The target is a putative helix-destabilizing protein.

Target sequence: MSILLKNVRLSFPQIWTPKAFTEGQTPKFSCNLLLDKEKDADLIKTFKSEIKKAAEKGFSNGIPKGLKTCLGDGVEKAYDGYENAMFISCASTQRPVVIDRDKSALAEEDGKIYAGCYVNAAVTLWIQNNQWGKRVNCNLSALQFAKDGERFGGGAVEVDKVFDDISSEQAADAEEDDFLN

Starting binder sequence: DDDDMTAEELEEEAMRAARARGLITDEEYDNFMNGEQPDDDTGISTGDAIDAWIDKYYPRYQQ

A model of the two together, with the target as the first chain:
């Protein structure tokens, strides 16, 4: 069941090219979505309720204590825009599709979607229960540009391009680096 | 007044528009329309993986 997140702020978008975060993992498209603690208080409450519903359905013997979820408190992050926000970490192995306000499709070269802009997002919660732990995760299906915002990390996009060129030769070492030890 | 699209309507509109512009394949479109949801049970949560990736590739957020 998909959930609509209206007028949330896009952070660290990796939505045009998938990346493997660790050696051996399937490359994923990803982003964080920021929910302002004041402006989006009702949406935060609703999303917490959706997480609880998914967890109750996914864990028939009760919700595990300390269950990790895709919803975090930005106060513990040193990232632009996180000081007064909750964030939702989203990823997908399938390409998320992106549209403008007029519902026309967007591509990376259009430049309309960027870190710091506001979007409407379609997401789905799913239950992880594997050797790496139990979690409620968020899958990203679609984004719609909603409005402009103050751009985050312009240099981060440039760094990402540089690291992509370098990392294509060392991507296997990006997280775990026994070879260099 | 802009529409009151549901999440499912946003997904469908976005998929149709992306297909029409040639941004996704017919197979990608069909997979979405069949209700496939990616299941990702890799070793790092999406949030932890994103944070680790940021620490490697966006050094302005490191000391």
């Amino acid at each position: 069941m998909s959930i609509l997140l209206k007028n949330v702020r896009l952070s660290f978008p990796q939505i045009w090219t998938p990346k493997a975060f660790t050696e051996g993992q399937t490359p994923k498209f990803s982003c964080n979505l920021l929910l302002d603690k004041e402006k989006d208080a009702d949406l935060i409450k609703t999303f917490k309720s959706e997480i609880k519903k998914a967890a109750e359905k996914g864990f028939s013997n009760g919700i595990p204590k300390g269950l990790k979820t895709c919803l975090g408190d930005g106060v513990e992050k040193a990232y632009d825009g996180y000081e007064n926000a909750m964030f939702i970490s989203c990823a997908s192995t399938q390409r998320p599709v992106v549209i403008d306000r007029d519902k026309s499709a967007l591509a990376e070269e259009d430049g309309k979607i960027y870190a710091g802009c506001y979007v409407n997002a379609a997401v789905t919660l799913w239950i992880q229960n594997n050797q790496w732990g139990k979690r409620v995760n968020c899958n990203l299906s679609a984004l719609q540009f909603a409005k402009d915002g103050e751009r985050f990390g312009g240099g981060a996009v440039e760094v990402d391009k540089v690291f992509d060129d370098i990392s294509s030769e060392q991507a296997a070492d990006a997280e775990e680096d026994d070879f260099l030890n | 007044d802009d529409d009151d699209m549901t999440a499912e309507e946003l997904e469908e509109e976005a998929m149709r528009a992306a297909r029409a512009r040639g941004l996704i394949t017919d197979e990608e479109y069909d997979n979405f329309m069949n209700g496939e949801q990616p299941d990702d049970d890799t070793g790092i949560s999406t949030g932890d993986a994103i944070d680790a990736w940021i620490d490697k590739y966006y050094p302005r957020y490191q000391q």

The structures and binding effects described here, however plausible, are computed predictions rather than measurements.

## Variant 1: A14R/L23H

Given A14R/L23H, the binder was predicted to bind the target worse, and the edits were dropped. Ala14, in the binder's first helix, had rested against target Val97 and Ile99, and binder Leu23 against target Ala107. No reliable complex emerged for the variant. A long, charged arginine may suit that nonpolar patch poorly, although either edit could have been responsible.

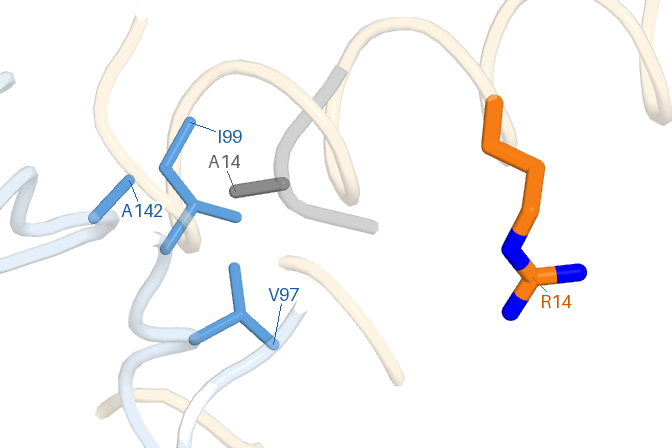
A14R overlaid on the earlier pose near target Val97, Ile99 and Ala142, with the old side chain gray, the new one orange and target residues blue. Throughout, dashed lines are the polar contacts of just the one model drawn; the description keeps to bonds found in a majority of the models.

## Variant 2: E8N/E28L

Once E8N/E28L was made, the predicted interaction remained about that of the best design so far. Binder position 8 only grazed the target's N-terminus before and after, while position 28, in the second helix, traded a glancing contact with target Arg95 for one with Gln94. Both positions appeared peripheral here, and neither edit was kept.

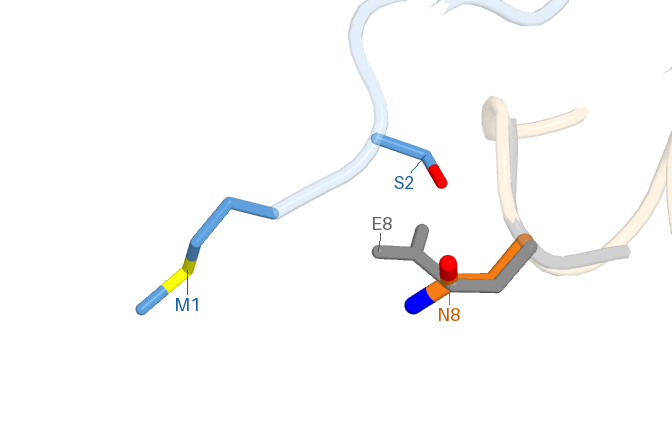
E8N beside target Met1 and Ser2.

## Variant 3: M5R/E11W

Carrying M5R/E11W, the binder was expected to bind less readily, and the pair was set aside. Binder Met5 had touched target Lys103, while Glu11 had hydrogen-bonded to target Ser2 and Ser141. The variant could not be placed with certainty. Tryptophan cannot accept hydrogen bonds as a carboxylate does, and arginine might repel Lys103, but these possibilities were not separated.

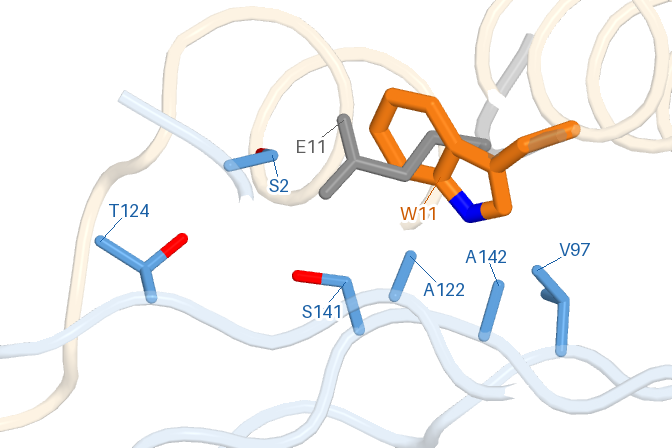
E11W overlaid on the earlier pose near target Ser2, Ala122 and Ser141.

## Variant 4: A7V

In predicted binding, the A7V variant was impaired, so alanine stayed. Ala7, in the binder's first helix, had nestled against target Ser2, Ile3 and Leu4, and with valine no dependable binding arrangement was found. The site probably lacked room for a branched side chain, and valine also favors helices less than alanine does.

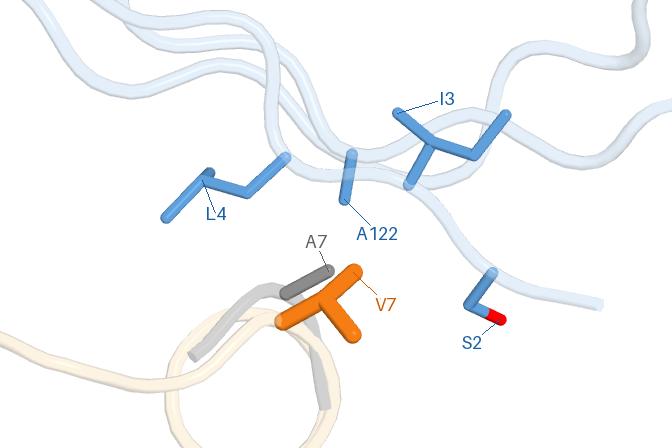
A7V beside target Ser2, Ile3, Leu4 and Ala122.

## Variant 5: S45L

With S45L in the binder, predicted binding went up, and the edit was carried forward. Ser45, in the loop before the third helix, had hydrogen-bonded to target Arg135, whereas leucine made no consistent contact in this model. Further along, binder Tyr58 gained contact with target Tyr79 and a hydrogen bond to the Asp80 backbone. The benefit may therefore have been indirect.

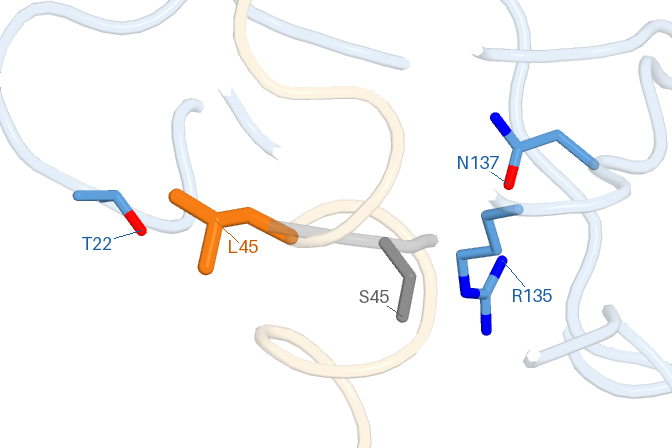
S45L near target Thr22, Arg135 and Asn137.

## Variant 6: L45Y

L45Y had little consequence for predicted complex formation, and leucine was retained. Where binder Leu45 had lacked a regular partner, tyrosine lay against target Lys28, Ala91, Trp126 and Asn137, and its backbone hydrogen-bonded to Gln128. These additional contacts brought no evident advantage, a reminder that touching more of a target need not improve a design.

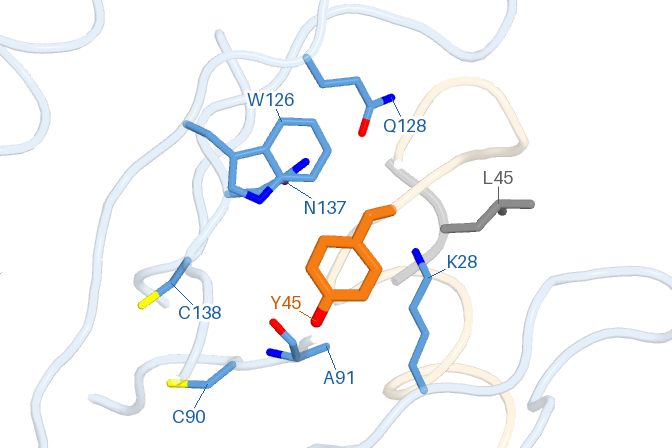
L45Y near target Lys28, Ala91, Trp126, Gln128 and Asn137, with the old binder overlaid on the new pose.

## Variant 7: M15W/I44E

Given M15W/I44E, the binder was predicted to bind better, and both edits were kept. In the first helix, Trp15 preserved methionine's contact with target Val97 and also reached Gln94. In the binder's loop, Glu44 still touched target Trp132, but met Gln25 in place of Lys68 and lost a backbone hydrogen bond to Gln128. Either the broad ring or the more polar loop could have helped.

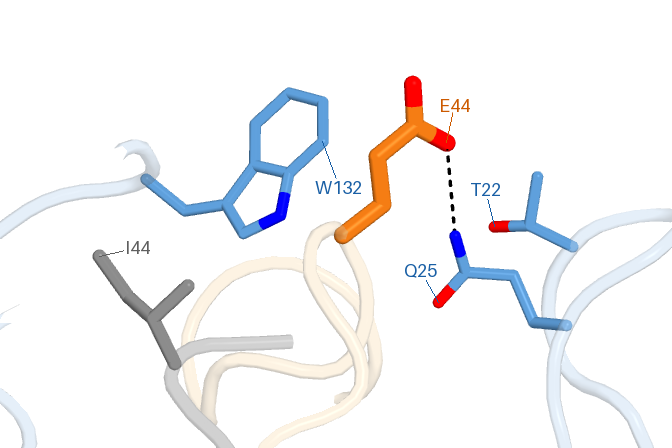
I44E near target Thr22, Gln25 and Trp132, with the old binder overlaid on the new pose.

## Variant 8: D55W

Once D55W was made, the modelled interaction was undermined, and the edit was discarded. Asp55, in the binder's third helix, had formed a salt bridge with target Lys77 and hydrogen bonds with Tyr79. Tryptophan merely brushed Tyr79. Binder Asp51 took up both partners, but apparently did not compensate, suggesting that position 55 benefited from a small acidic side chain.

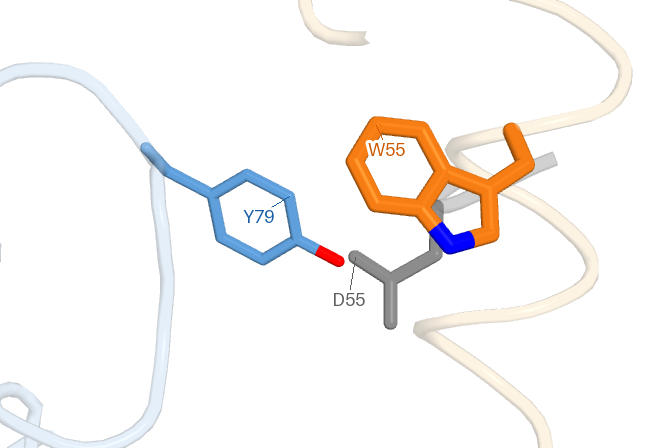
D55W beside target Tyr79, with the old binder overlaid on the new pose.

## Variant 9: D2V/L10F

Carrying D2V/L10F, the binder was expected to bind more readily, and this became the best design so far. Binder Asp2 had scarcely reached target Lys103, whereas Val2 settled against target Leu4 and Asn120. Phe10 kept leucine's contacts with target Asn120, Ala122 and Gln144, exchanging Ile99 and Ala121 for Leu4. The two new side chains plausibly formed a nonpolar cluster around Leu4, though their contributions could not be separated.

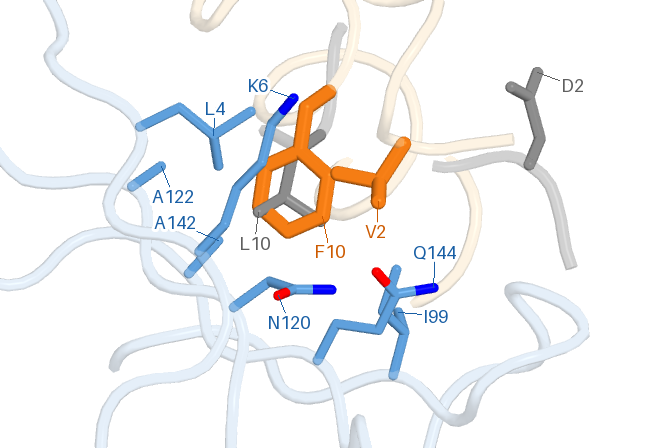
L10F and D2V near target Leu4, Asn120, Ala122 and Gln144.

## Variant 10: F10Y/Q62E

In predicted binding, the F10Y/Q62E variant was severely impaired, and it was abandoned. Binder Phe10 had occupied the site at target Leu4 and Ala122, and Gln62, near the binder's C-terminus, had touched target Gly153. No trustworthy complex was obtained. Burying a tyrosine hydroxyl without a partner can be costly, but the new charge at position 62 may also have mattered.

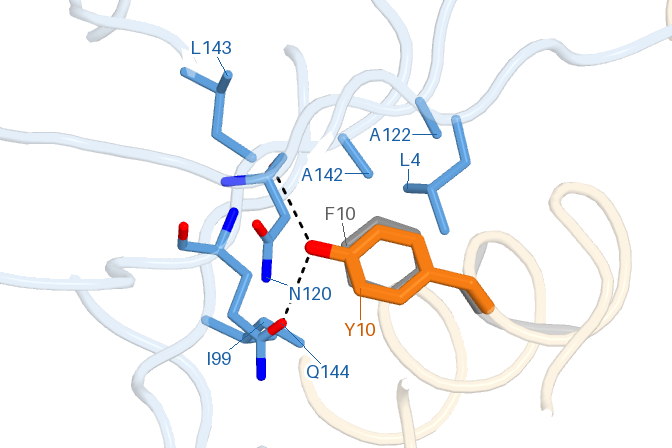
F10Y near target Leu4, Asn120, Ala122 and Gln144.

## Variant 11: L23Q

With L23Q in the binder, predicted binding went down, so leucine remained. Leu23, just beyond the first helix, had lain against target Ala105 and Ala107. Glutamine hydrogen-bonded to the backbones of target Val98 and Leu106, but the binder shifted and its Leu45 lost contact with target Gln128 and Arg135. The new bonds perhaps came at the expense of fit elsewhere.

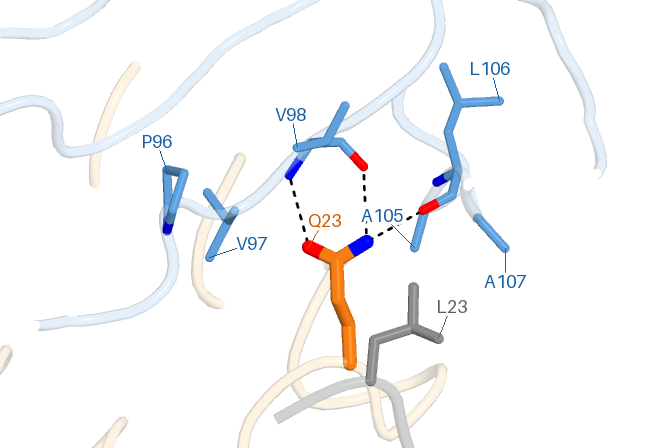
L23Q among target Val97, Val98, Ala105, Leu106 and Ala107.

## Variant 12: E28R/E44D

E28R/E44D left predicted complex formation about the same and was not adopted. Binder Arg28 preserved glutamate's hydrogen bond to target Gln94 and added one to the Arg95 backbone. The shorter Asp44 kept contact with target Gln25, lost Trp132 and hydrogen-bonded to Thr26. Both positions seemed to tolerate other polar side chains, although opposing effects could have cancelled.

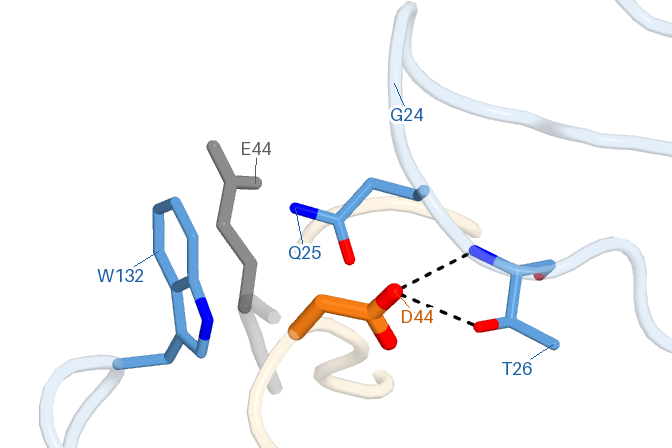
E44D near target Gln25, Thr26 and Trp132, with the old binder overlaid on the new pose.

## Variant 13: R21F/R60F

Given R21F/R60F, the binder was predicted to bind worse, and both arginines were retained. Arg21, in the binder's first helix, had formed a salt bridge with target Asp110 and a hydrogen bond to the Ala105 backbone. Phenylalanine only leaned against Ser104 and Ala105. Binder position 60 also lost a salt bridge, with target Glu169, so either missing charge pair might explain the decline.

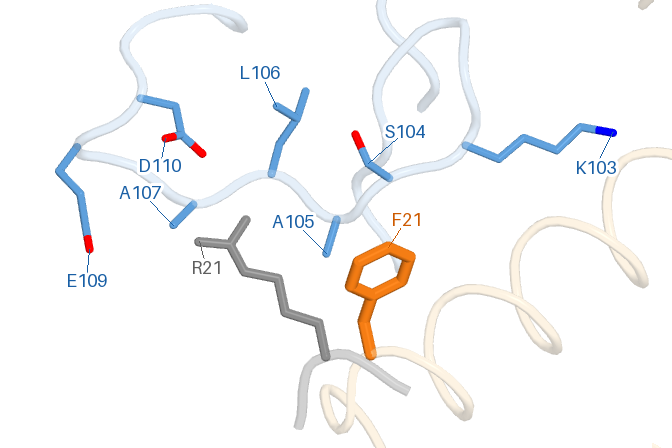
R21F near target Ser104, Ala105 and Asp110.

## Variant 14: T42K

Once T42K was made, the modelled interaction was strengthened, and the edit was kept. In the binder's loop, Thr42 had only skimmed target Thr26, and lysine touched Gln128 and Asn130 just as lightly. Nearby, binder Asp39 gained a hydrogen bond to target Thr93 and Asp41 reached target Asn129, while some contacts toward the binder's C-terminus disappeared. Lysine may have helped to reposition this acidic loop, since its own contacts explained little.

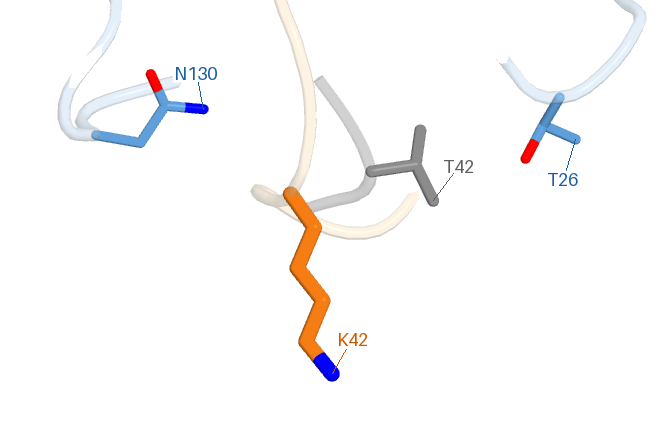
T42K near target Thr26 and Asn130.

## Variant 15: R21H/I24D

Carrying R21H/I24D, the binder was expected to bind far less readily, and the edits were rejected. The variant yielded no credible complex. Histidine, shorter and mostly uncharged, was unlikely to reproduce the bridge from binder Arg21 to target Asp110, while aspartate put a charge where binder Ile24 had covered target Val97. Either change could have been damaging.

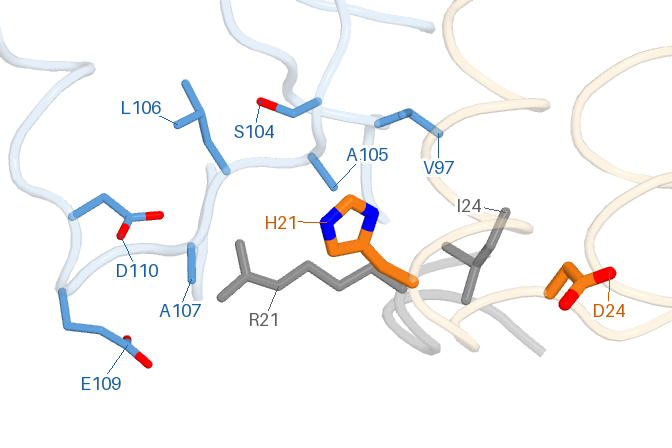
R21H and I24D near target Val97, Ala105 and Asp110.

## Variant 16: Y61Q

In predicted binding, the Y61Q variant was impaired, so tyrosine stayed. Tyr61, in the binder's C-terminal loop, had rested on target Phe12 and hydrogen-bonded to Gln14. Glutamine did neither and made only a faint contact with target Ala78. The aromatic ring probably both covered Phe12 and held the hydroxyl within reach of its partner.

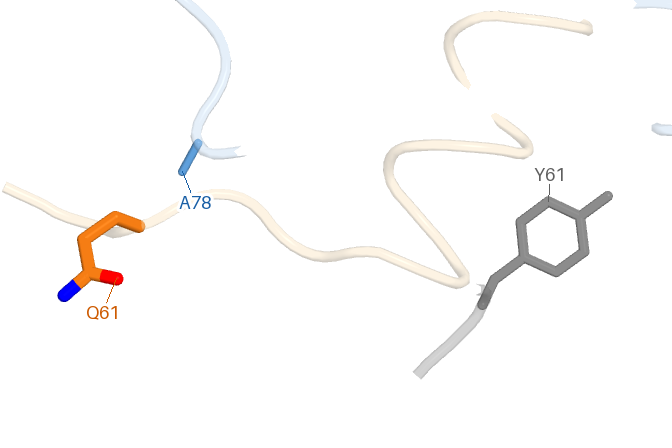
Y61Q near target Ala78, with the old binder overlaid on the new pose.

## Variant 17: D1E/R21L

With D1E/R21L in the binder, predicted binding fell sharply, and neither edit was kept. Binder position 1 lost only a marginal contact with target Lys103. Leu21 touched target Ser104 and Ala105 but lacked arginine's salt bridge and hydrogen bond, and binder Ala14 and Ile24 left target Ile99 and Val97. Losing Arg21 was the likelier cause, although it was never replaced alone.

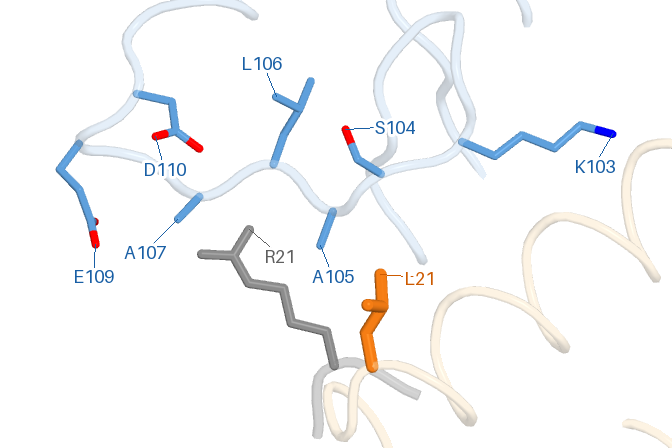
R21L near target Ser104, Ala105 and Asp110.

## What the target asks of a binder

The best design overall was variant 14, which carried D2V/L10F/M15W/T42K/I44E/S45L and was predicted to bind far better than the starting binder.

Final binder sequence: DVDDMTAEEFEEEAWRAARARGLITDEEYDNFMNGEQPDDDKGELTGDAIDAWIDKYYPRYQQ

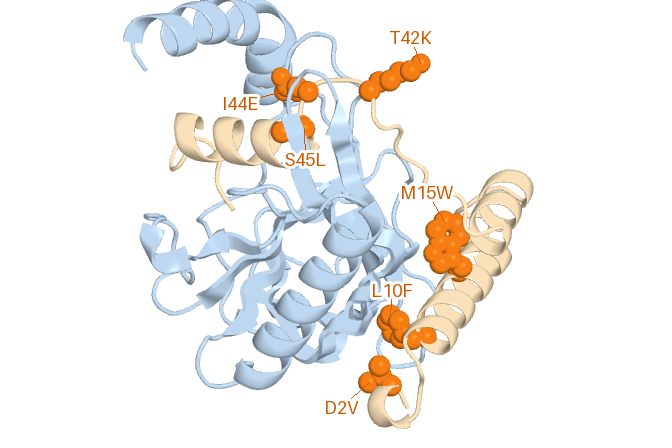
The final complex, with the target pale blue, the binder pale orange and side chains that differ from the start as orange spheres.

Around the binder's first helix, the predictions favored a close, largely nonpolar fit: small Ala7 against target residues 2 to 4, Val2 and Phe10 at target Leu4, Ala14 at target Ile99, Trp15 and Ile24 at target Val97, and Leu23 at target Ala107. Polar anchors accompanied these, with binder Glu11 bonded to target Ser2 and Ser141, and binder Arg21 to target Asp110. Several of these preferences rested on paired edits and were correspondingly less certain.

In the binder's middle loop, the predictions favored Lys42, an acidic residue at 44, and leucine or tyrosine at 45, which lay against target Gln128, Trp132 and Arg135 in the final model. Further on, they favored acidic Asp55 facing target Lys77 and aromatic Tyr61 on target Phe12, a residue also covered by binder Ile54 and Tyr58.

The changes to avoid, according to the predictions, were added bulk at binder position 7, glutamine at 23 or 61, and trading the charged anchor at 55 for a bulky ring. More tentatively, they argued against replacing Glu11 or Arg21, adding a hydroxyl at 10, or placing charges at 14 or 24 against the target's nonpolar patch.